# Designing a nanobody against a bacterial sigma factor

The target is a sigma factor, or possibly one domain of it, from the family of proteins that guide bacterial RNA polymerase to promoters.

Target sequence: AAVALRRDRDAFMRLYDHFMPRLCQYLRGIGSPDAIAEELAQEAMLRLWQHASTYNPARSAASTWLFRIARNLHIDRFRREPT

Starting nanobody, numbered sequentially along its chain: DVQLVESGGGLVQAGGSLRVSCAASGRTDDVLYMGWFRQAPGKEREFVAAILLVVDKTYYADSVKGRFTISRDSAKNTVYLQMNSLKPEDTAVYYCAATNSVRPFRIGREEGYAYWGQGTQVTVSS

The predicted pose of the binder on its target:
């Protein structure tokens, strides 16, 4: 189900339950430690929630968007952590 | 801007129960997390519990797991902390806190919260 223009919480909760484990698995696969993978996956989901009022993606478009955001967050995290 | 008002504190005997509430008002649509911290006399403020509002995911300090439950009333922008099996060590001022930030968030750190209430006193007598 798509996240509605009115921030449909029930639709978002279904996306959250579906994508959180998948995002975490993806992020661990590209090198995030477990705790960091959860943190970045959650941030990606929250960015989707905040954009729902101005963006109404289909579920498949949400998948593409979420994995792109998660990957970018991972890259930014490790590029910005020299110490 | 978000305003937080705690209520429900008081005096209770050890082993008893108490429920504190936090009412949020103002620009609450963007609030992502709400939580509870507590500060006993002479101690640093410490994390108690938090809830991620959009999905009701909850987080607890180890010292309160199994005894305290955080919840919310979706109709009333209100968050509750049900405190059971209270101990004298739970005596503290309990503060409600909130944040609307999506930046990396450390749930147990007070620095991650932008908005704070004035606190409500909970006193557990032996």
């Amino acid at each position: 189900a798509a996240v509605a223009l009115r921030r449909d919480r029930d639709a978002f909760m279904r996306l959250y339950d579906h994508f959180m484990p998948r995002l975490c698995q993806y992020l661990r696969g590209i090198g995030s430690p477990d705790a960091i993978a959860e943190e970045l996956a959650q941030e990606a989901m929250l960015r989707l929630w905040q954009h729902a009022s101005t963006y109404n993606p289909a579920r498949s478009a949400a998948s593409t968007w979420l994995f792109r955001i998660a990957r970018n967050l991972h890259i930014d995290r490790f590029r910005r952590e020299p110490t | 801007d978000v305003q937080l008002v705690e209520s429900g504190g008081g005096l209770v005997q050890a082993g008893g129960s108490l429920r504190v509430s936090c009412a949020a008002s103002g620009r609450t649509d963007d609030v992502l997390y709400m939580g509870w911290f507590r500060q006993a006399p002479g101690k640093e403020r410490e994390f108690v519990a938090a809830i991620l509002l959009v999905v009701d995911k909850t987080y607890y300090a180890d010292s309160v797991k199994g005894r305290f439950t955080i919840s919310r009333d979706s109709a009333k922008n209100t968050v509750y902390l049900q405190m059971n099996s209270l101990k004298p060590e739970d005596t503290a001022v309990y503060y409600c806190a909130a944040t609307n930030s999506v930046r990396p968030f450390r749930i147990g750190r007070e620095e991650g919260y932008a908005y704070w209430g004035q606190g409500t006193q909970v006193t557990v007598s032996s």

The site is helical. On the target, Phe12, Met13, Tyr16, Leu46 and Trp49 offer nonpolar surface, Glu38, Glu39 and Glu43 form an acidic patch near Gln42, and arginines add positive charge. The nanobody meets it with all three binding loops, CDR1, CDR2 and CDR3.

Every structure and binding effect described here is computed rather than measured. Each step edits the nanobody and is compared with the baseline, the best design so far.

## The acidic patch and its surroundings

Q: What is Asp30Asn + Pro104Leu + Phe105Tyr predicted to do to target engagement?

A: Probably nothing much, so the baseline stays. In CDR3, Leu104 lies against the target's Glu39, Glu43 and Leu46, and Tyr105 reaches Glu39 and Arg77, where the old residues made only glancing contact. In CDR1, however, neutral Asn30 loses the salt bridge to target Arg7, and the binder's Tyr33 lets go of Gln42 and Leu46. Gains and losses may cancel.

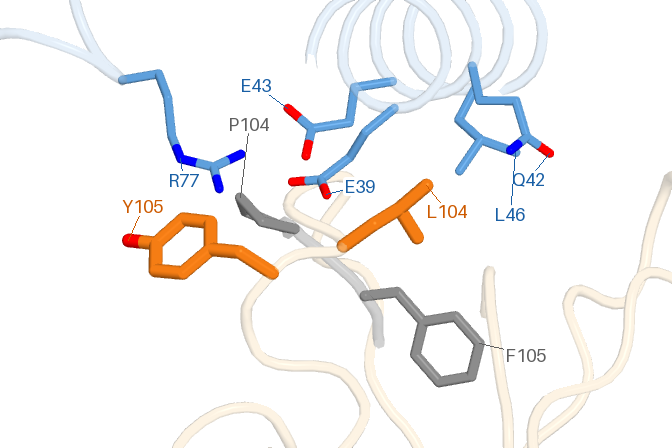
Pro104Leu + Phe105Tyr near target Glu39, Glu43, Leu46 and Arg77, with old side chains gray, new ones orange and target residues blue. Here and below, any dashes link polar atoms that lie close in one sampled model; the discussion ignores those that don't recur across predictions.

Q: Is predicted binding lower or higher after Val54Ile + Val102Thr + Pro104Asn?

A: Lower. Ile54 in CDR2 keeps valine's contacts, and Asn104 only grazes the target. Thr102 touches target Glu43 and Leu46 but gives up Arg47 and Gln50, so trading a methyl for a hydroxyl may cost useful packing.

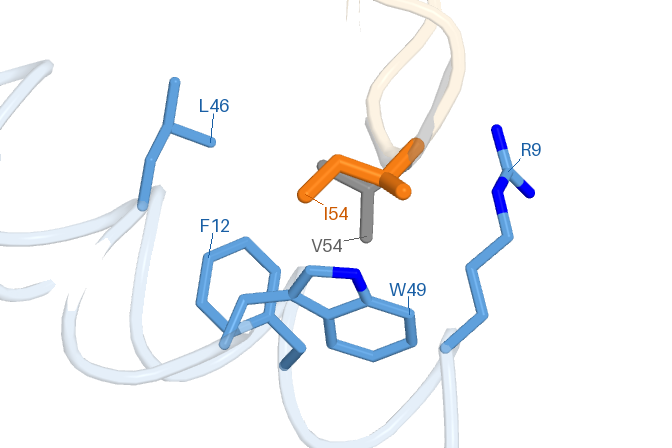
Val54Ile beside target Arg9, Phe12, Leu46 and Trp49.

Q: Does the Lys57Arg + Pro104Ser variant lose predicted affinity?

A: Yes. Although still positive, Arg57 in CDR2 rests against target Tyr16 instead of pairing with Glu38. Ser104 makes no lasting contact, and the binder's Tyr33 loses Gln42 and Leu46. New packing from the binder's Leu32 and Phe105 apparently cannot compensate.

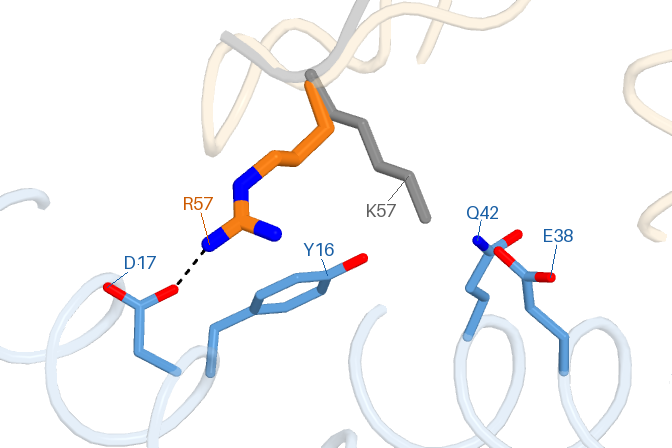
Lys57Arg with target Tyr16, Glu38 and Gln42.

Q: Does Asp56Tyr + Arg103Lys + Pro104Val favour or disfavour binding in the model?

A: Neither, it seems, and the baseline stands. Lys103 forms a salt bridge with target Glu43, though near the like-charged Arg47, and Val104 settles against Glu39 and Gln42. Tyr56 exchanges aspartate's salt bridge to Arg9 for contact with Met13, which the binder's Val55 loses. This looks like an even trade.

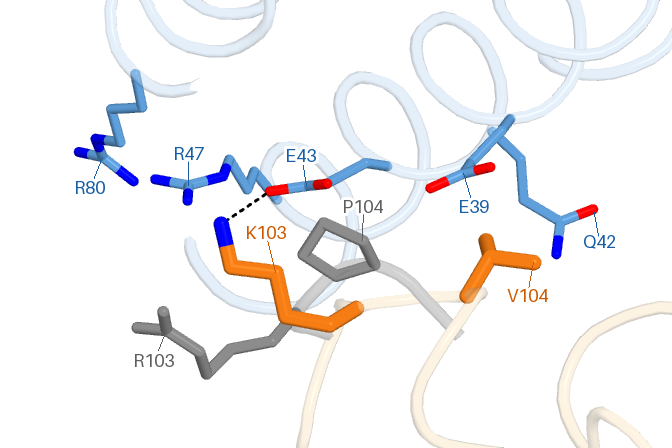
Arg103Lys + Pro104Val near target Glu39, Gln42, Glu43 and Arg47.

## The nonpolar surface and Gln42

Q: Is Val54Leu + Val55Thr + Tyr113Trp expected to damage binding?

A: No, predicted binding improves, and this becomes the baseline. Leu54 keeps the backbone hydrogen bond to target Arg9 and the contact with Trp49, and its longer side chain now leans on Arg9 rather than Phe12. Thr55, branched like valine, holds Met13 and Tyr16 but leaves Phe12. Position 113 in CDR3 has no steady contact before or after. The binder's Arg103 gains a salt bridge while Asp56 loses one, and no single edit can be credited.

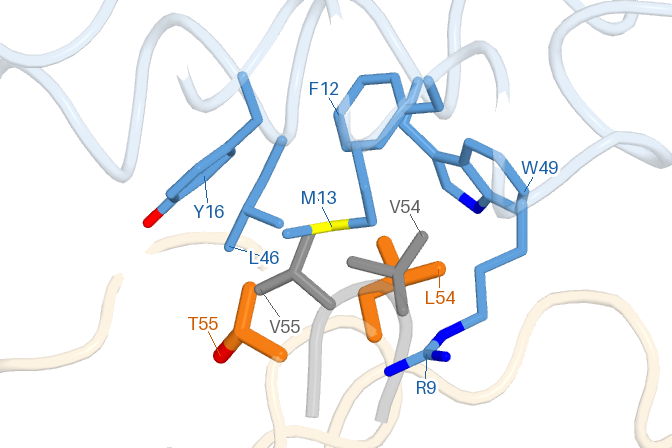
Val54Leu + Val55Thr against target Arg9, Phe12, Met13, Tyr16 and Trp49.

Q: Compared with the baseline, does Pro104Gln + Phe105His improve predicted binding?

A: Yes, and both edits are carried forward. Neither old residue held the target steadily. Gln104 now lies along target Glu39 and hydrogen-bonds to Gln42, while His105 hydrogen-bonds to Glu39 and Arg77. Polar side chains seem to suit this polar patch, outweighing the loss of the binder's Arg103 salt bridge to Glu43.

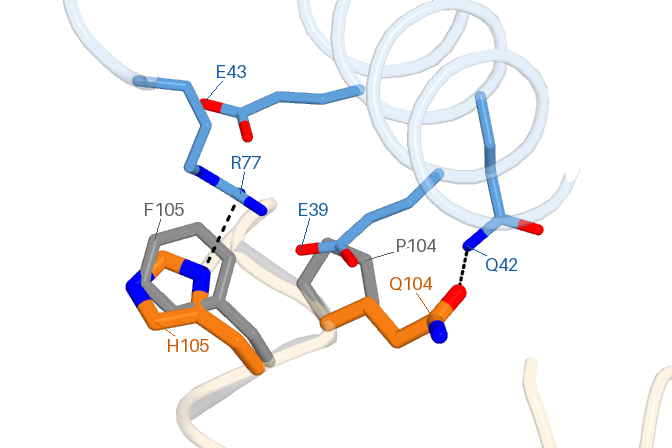
Pro104Gln + Phe105His with target Glu39, Gln42 and Arg77.

Q: How is Leu52Glu + Tyr59His + His105Tyr predicted to affect engagement?

A: Probably far weaker engagement, with no reliable bound arrangement to inspect. In the baseline's CDR2, Leu52 covers target Gln42 and Leu46, and Tyr59 hydrogen-bonds to Gln42. Placing a charge against Leu46 is plausibly costly, but shortening residue 59 or disturbing His105's hydrogen bonds could also contribute.

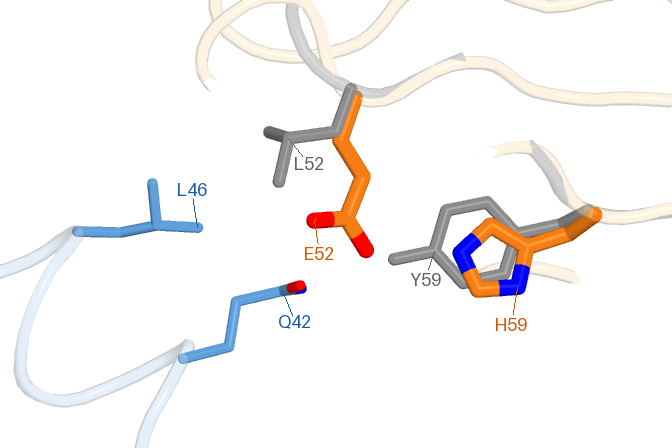
Leu52Glu + Tyr59His, laid onto the baseline's pose, near target Gln42 and Leu46.

Q: Does computed binding fall or rise after Leu54Val + Thr55Val + Val102Thr?

A: It falls. Val54 returns to target Phe12 and loses its packing against Arg9, while Val55 keeps Met13 and Tyr16. Thr102 hydrogen-bonds to Glu43 but again releases Arg47 and Gln50. Even with the binder's Asp56 salt bridge restored, added polar contacts do not appear to replace the lost packing.

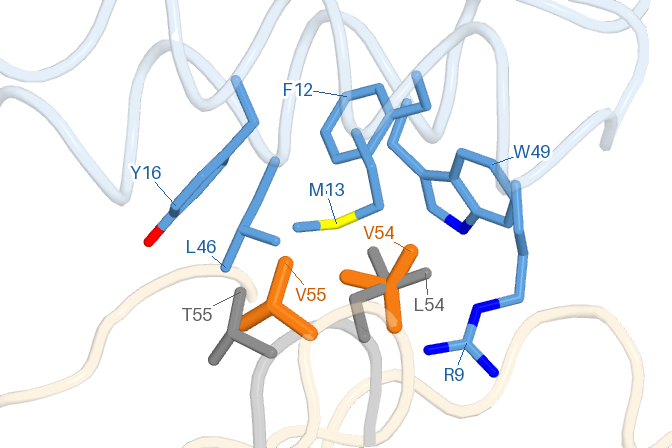
Leu54Val + Thr55Val beside target Arg9, Phe12, Met13, Tyr16 and Trp49.

## Around Leu46 and the neighbouring helix

Q: Is the Leu32Trp + Val102Pro + His105Asn variant predicted to lose affinity?

A: Yes. Bulky Trp32 in CDR1 adds target Trp49 to leucine's contacts with Leu46 and Gln50, but CDR3 loosens. Pro102 retains only Leu46, and the binder's Asn100 loses its backbone hydrogen bond to Gln50. Asn105 bonds to Glu39 through the backbone and merely touches Arg77. Any of the edits could be responsible.

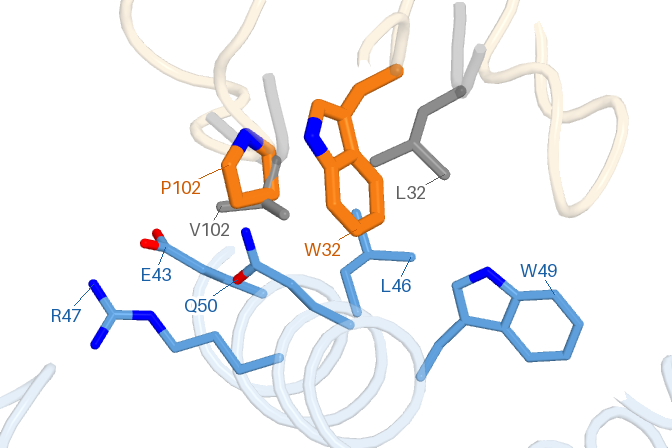
Leu32Trp + Val102Pro around target Leu46, Arg47, Trp49 and Gln50.

Q: Do the predictions favour or disfavour Leu52Ser + Val102Thr + Arg103Leu?

A: They strongly disfavour it, and no convincing complex emerges. Leu103 removes a positive charge that sat near target Arg47, which should be welcome. Yet Ser52 and Thr102 make both of these contacts with Leu46 more polar, and small serine probably leaves a gap where leucine fitted.

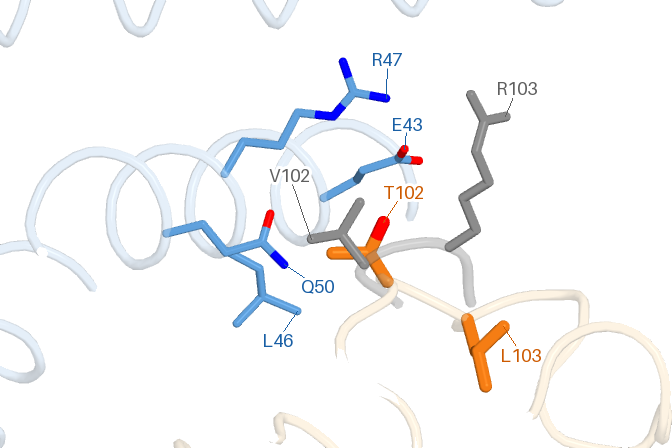
Val102Thr + Arg103Leu near target Glu43, Leu46, Arg47 and Gln50.

Q: Does Leu54Tyr + Thr55Lys + Tyr59Val damage modelled binding?

A: It does, severely, leaving the binder's placement uncertain. Tyr54 may crowd the space leucine occupied by target Arg9 and Trp49. Lys55 brings a long, charged side chain to Met13 and Tyr16, and Val59 cannot supply tyrosine's hydrogen bond to Gln42.

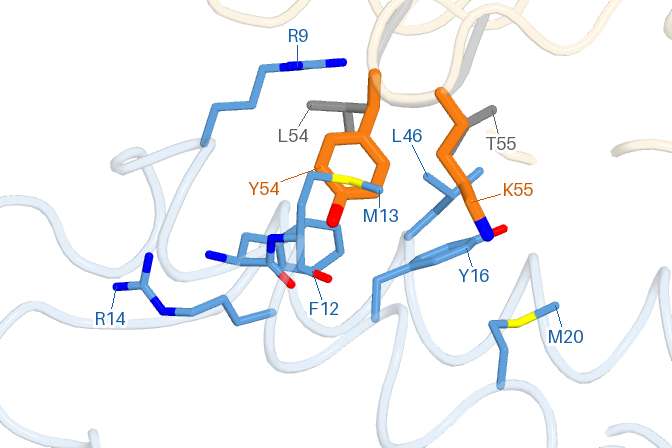
Leu54Tyr + Thr55Lys, overlaid on the baseline's pose, by target Arg9, Phe12, Met13 and Tyr16.

Q: Does the Leu32Ile + Tyr33Lys version improve on the baseline's predicted binding?

A: No, it declines sharply. Ile32 preserves the contacts with target Leu46 and Gln50. Lys33 finds no steady partner, whereas tyrosine both hydrogen-bonded to Gln42 and covered Leu46. The binder's Lys57 and His105 also lose their bonds to Glu38 and Glu39. Tyr33Lys is the likelier cause, though it is not tested alone.

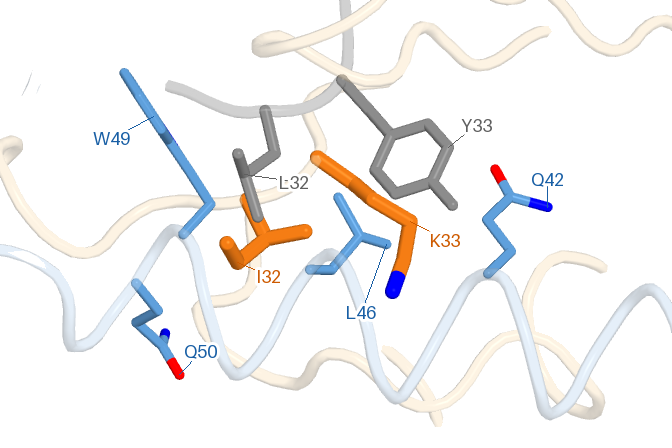
Leu32Ile + Tyr33Lys with target Gln42, Leu46, Trp49 and Gln50.

Q: What consequence is predicted for Tyr33Thr + Arg103Val + His105Arg?

A: Probably much weaker engagement, and the model cannot place the binder with confidence. Thr33 is likely too short to span target Gln42 and Leu46 as tyrosine does. Val103 removes the charge near Arg47, but Arg105 introduces one beside Arg77, where histidine made a hydrogen bond.

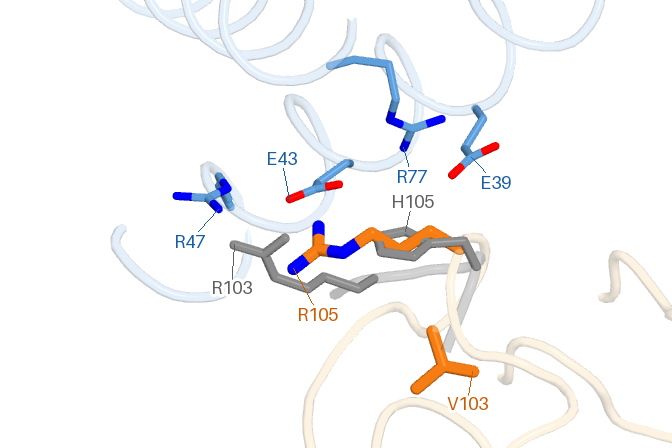
Arg103Val + His105Arg, superposed on the baseline's pose, near target Glu39, Glu43, Arg47 and Arg77.

## The CDR2 tip and CDR3

Q: Is binding expected to be lower or higher after Leu54Val + Thr55Val + His105Tyr?

A: Lower. Val54 again shifts its packing from target Arg9 to Phe12, and Val55 keeps threonine's contacts. Tyr105 touches Glu39 without histidine's hydrogen bonds, while the binder's Asp29 and Asp56 gain salt bridges. Both returns to the valine pair fare worse, which suggests Leu54 with Thr55 fits better, although each includes another edit.

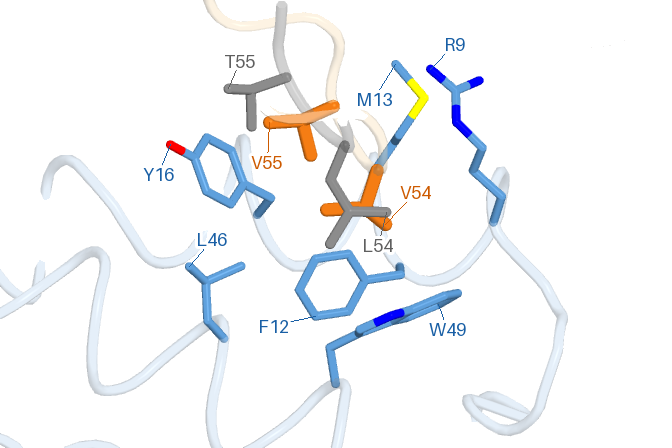
Leu54Val + Thr55Val facing target Arg9, Phe12, Met13, Tyr16 and Trp49.

Q: Does the Asn100Ser + Val102Pro + Arg103Lys variant lose computed affinity?

A: No, it gains, and becomes the baseline. Ser100 keeps the backbone hydrogen bond to target Gln50, and Lys103 remains near Arg47. Pro102 loses Gln50 but holds Glu43, Leu46 and Arg47, more than it managed alongside Trp32 and Asn105. The contacts do not explain the gain, though proline may stiffen the loop in a useful shape.

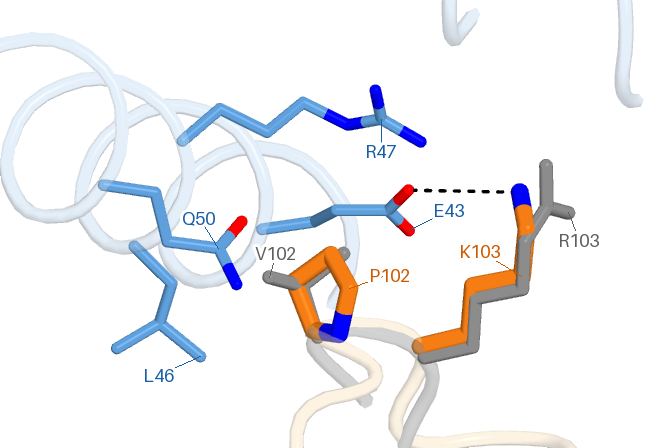
Val102Pro + Arg103Lys beside target Glu43, Leu46, Arg47 and Gln50.

Q: Is Thr55Ser + Ser100Tyr predicted to favour binding or disfavour it?

A: It heavily disfavours binding, and no trustworthy pose results. Ser55 lacks threonine's methyl group, which may weaken packing against target Met13 and Tyr16. Tyr100 adds a large ring where the backbone bonds to Gln50, so crowding is also possible.

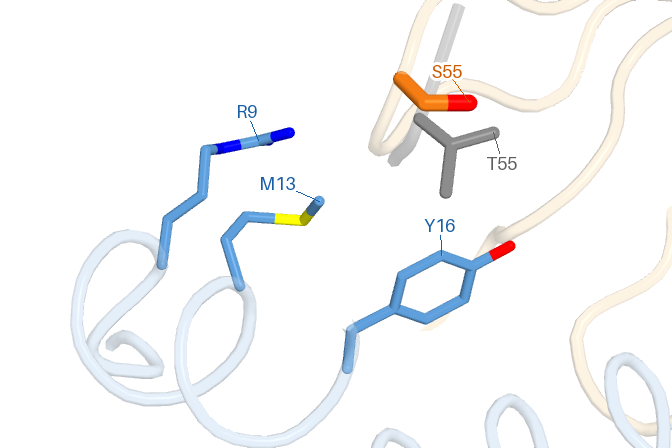
Thr55Ser near target Arg9, Met13 and Tyr16.

Q: Would Asp30Ser + Thr55Ala be expected to harm binding?

A: Yes, greatly, and the bound position is unresolved. The binder's Asp30 only brushes target Arg6 in the baseline, so suspicion falls on Ala55, probably too small to fill the space by Met13 and Tyr16. Losing negative charge near an arginine could matter too.

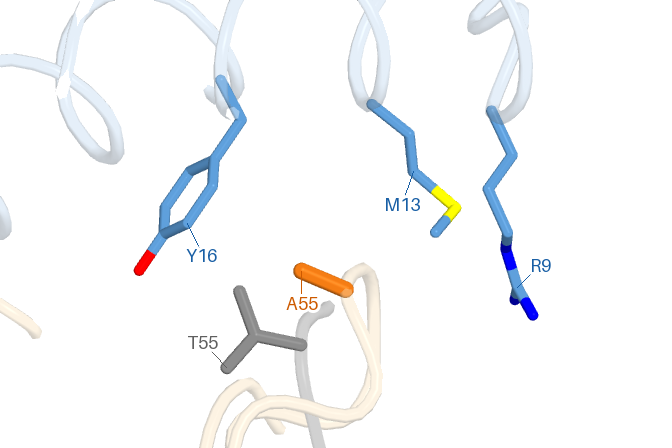
Thr55Ala beside target Arg9, Met13 and Tyr16.

## The whole interface

The best design carries Val54Leu + Val55Thr + Asn100Ser + Val102Pro + Arg103Lys + Pro104Gln + Phe105His + Tyr113Trp. It is predicted to bind far better than the start, with a confidently modelled interface.

Final sequence: DVQLVESGGGLVQAGGSLRVSCAASGRTDDVLYMGWFRQAPGKEREFVAAILLLTDKTYYADSVKGRFTISRDSAKNTVYLQMNSLKPEDTAVYYCAATSSPKQHRIGREEGWAYWGQGTQVTVSS

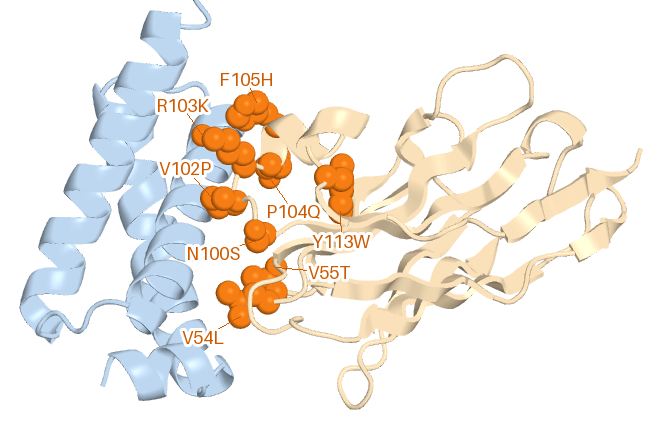
The final complex, with the target pale blue, the binder pale orange and side chains that differ from the start as orange spheres.

Because the edits come in groups, individual preferences are inferences. The predictions favour nonpolar cover for target Leu46 from the binder's Leu32, Tyr33, Leu52 and Pro102, with Tyr33, Tyr59 and Gln104 hydrogen-bonding to Gln42. In CDR2, they favour leucine at 54 against target Arg9, Phe12 and Trp49, and a compact, branched residue at 55, preferably threonine, against Met13 and Tyr16. Along the acidic patch, they favour Lys57 paired with target Glu38, and hydrogen-bonding side chains at 104 and 105, with histidine linking Glu39 and Arg77.

They argue against polar or charged replacements for the binder's Leu52, replacing Tyr33 or Tyr59, shrinking or charging residue 55, and threonine at 102. Extra salt bridges alone do not reliably improve predicted binding, so the designs that fare best preserve the nonpolar fit while adding hydrogen bonds beside it.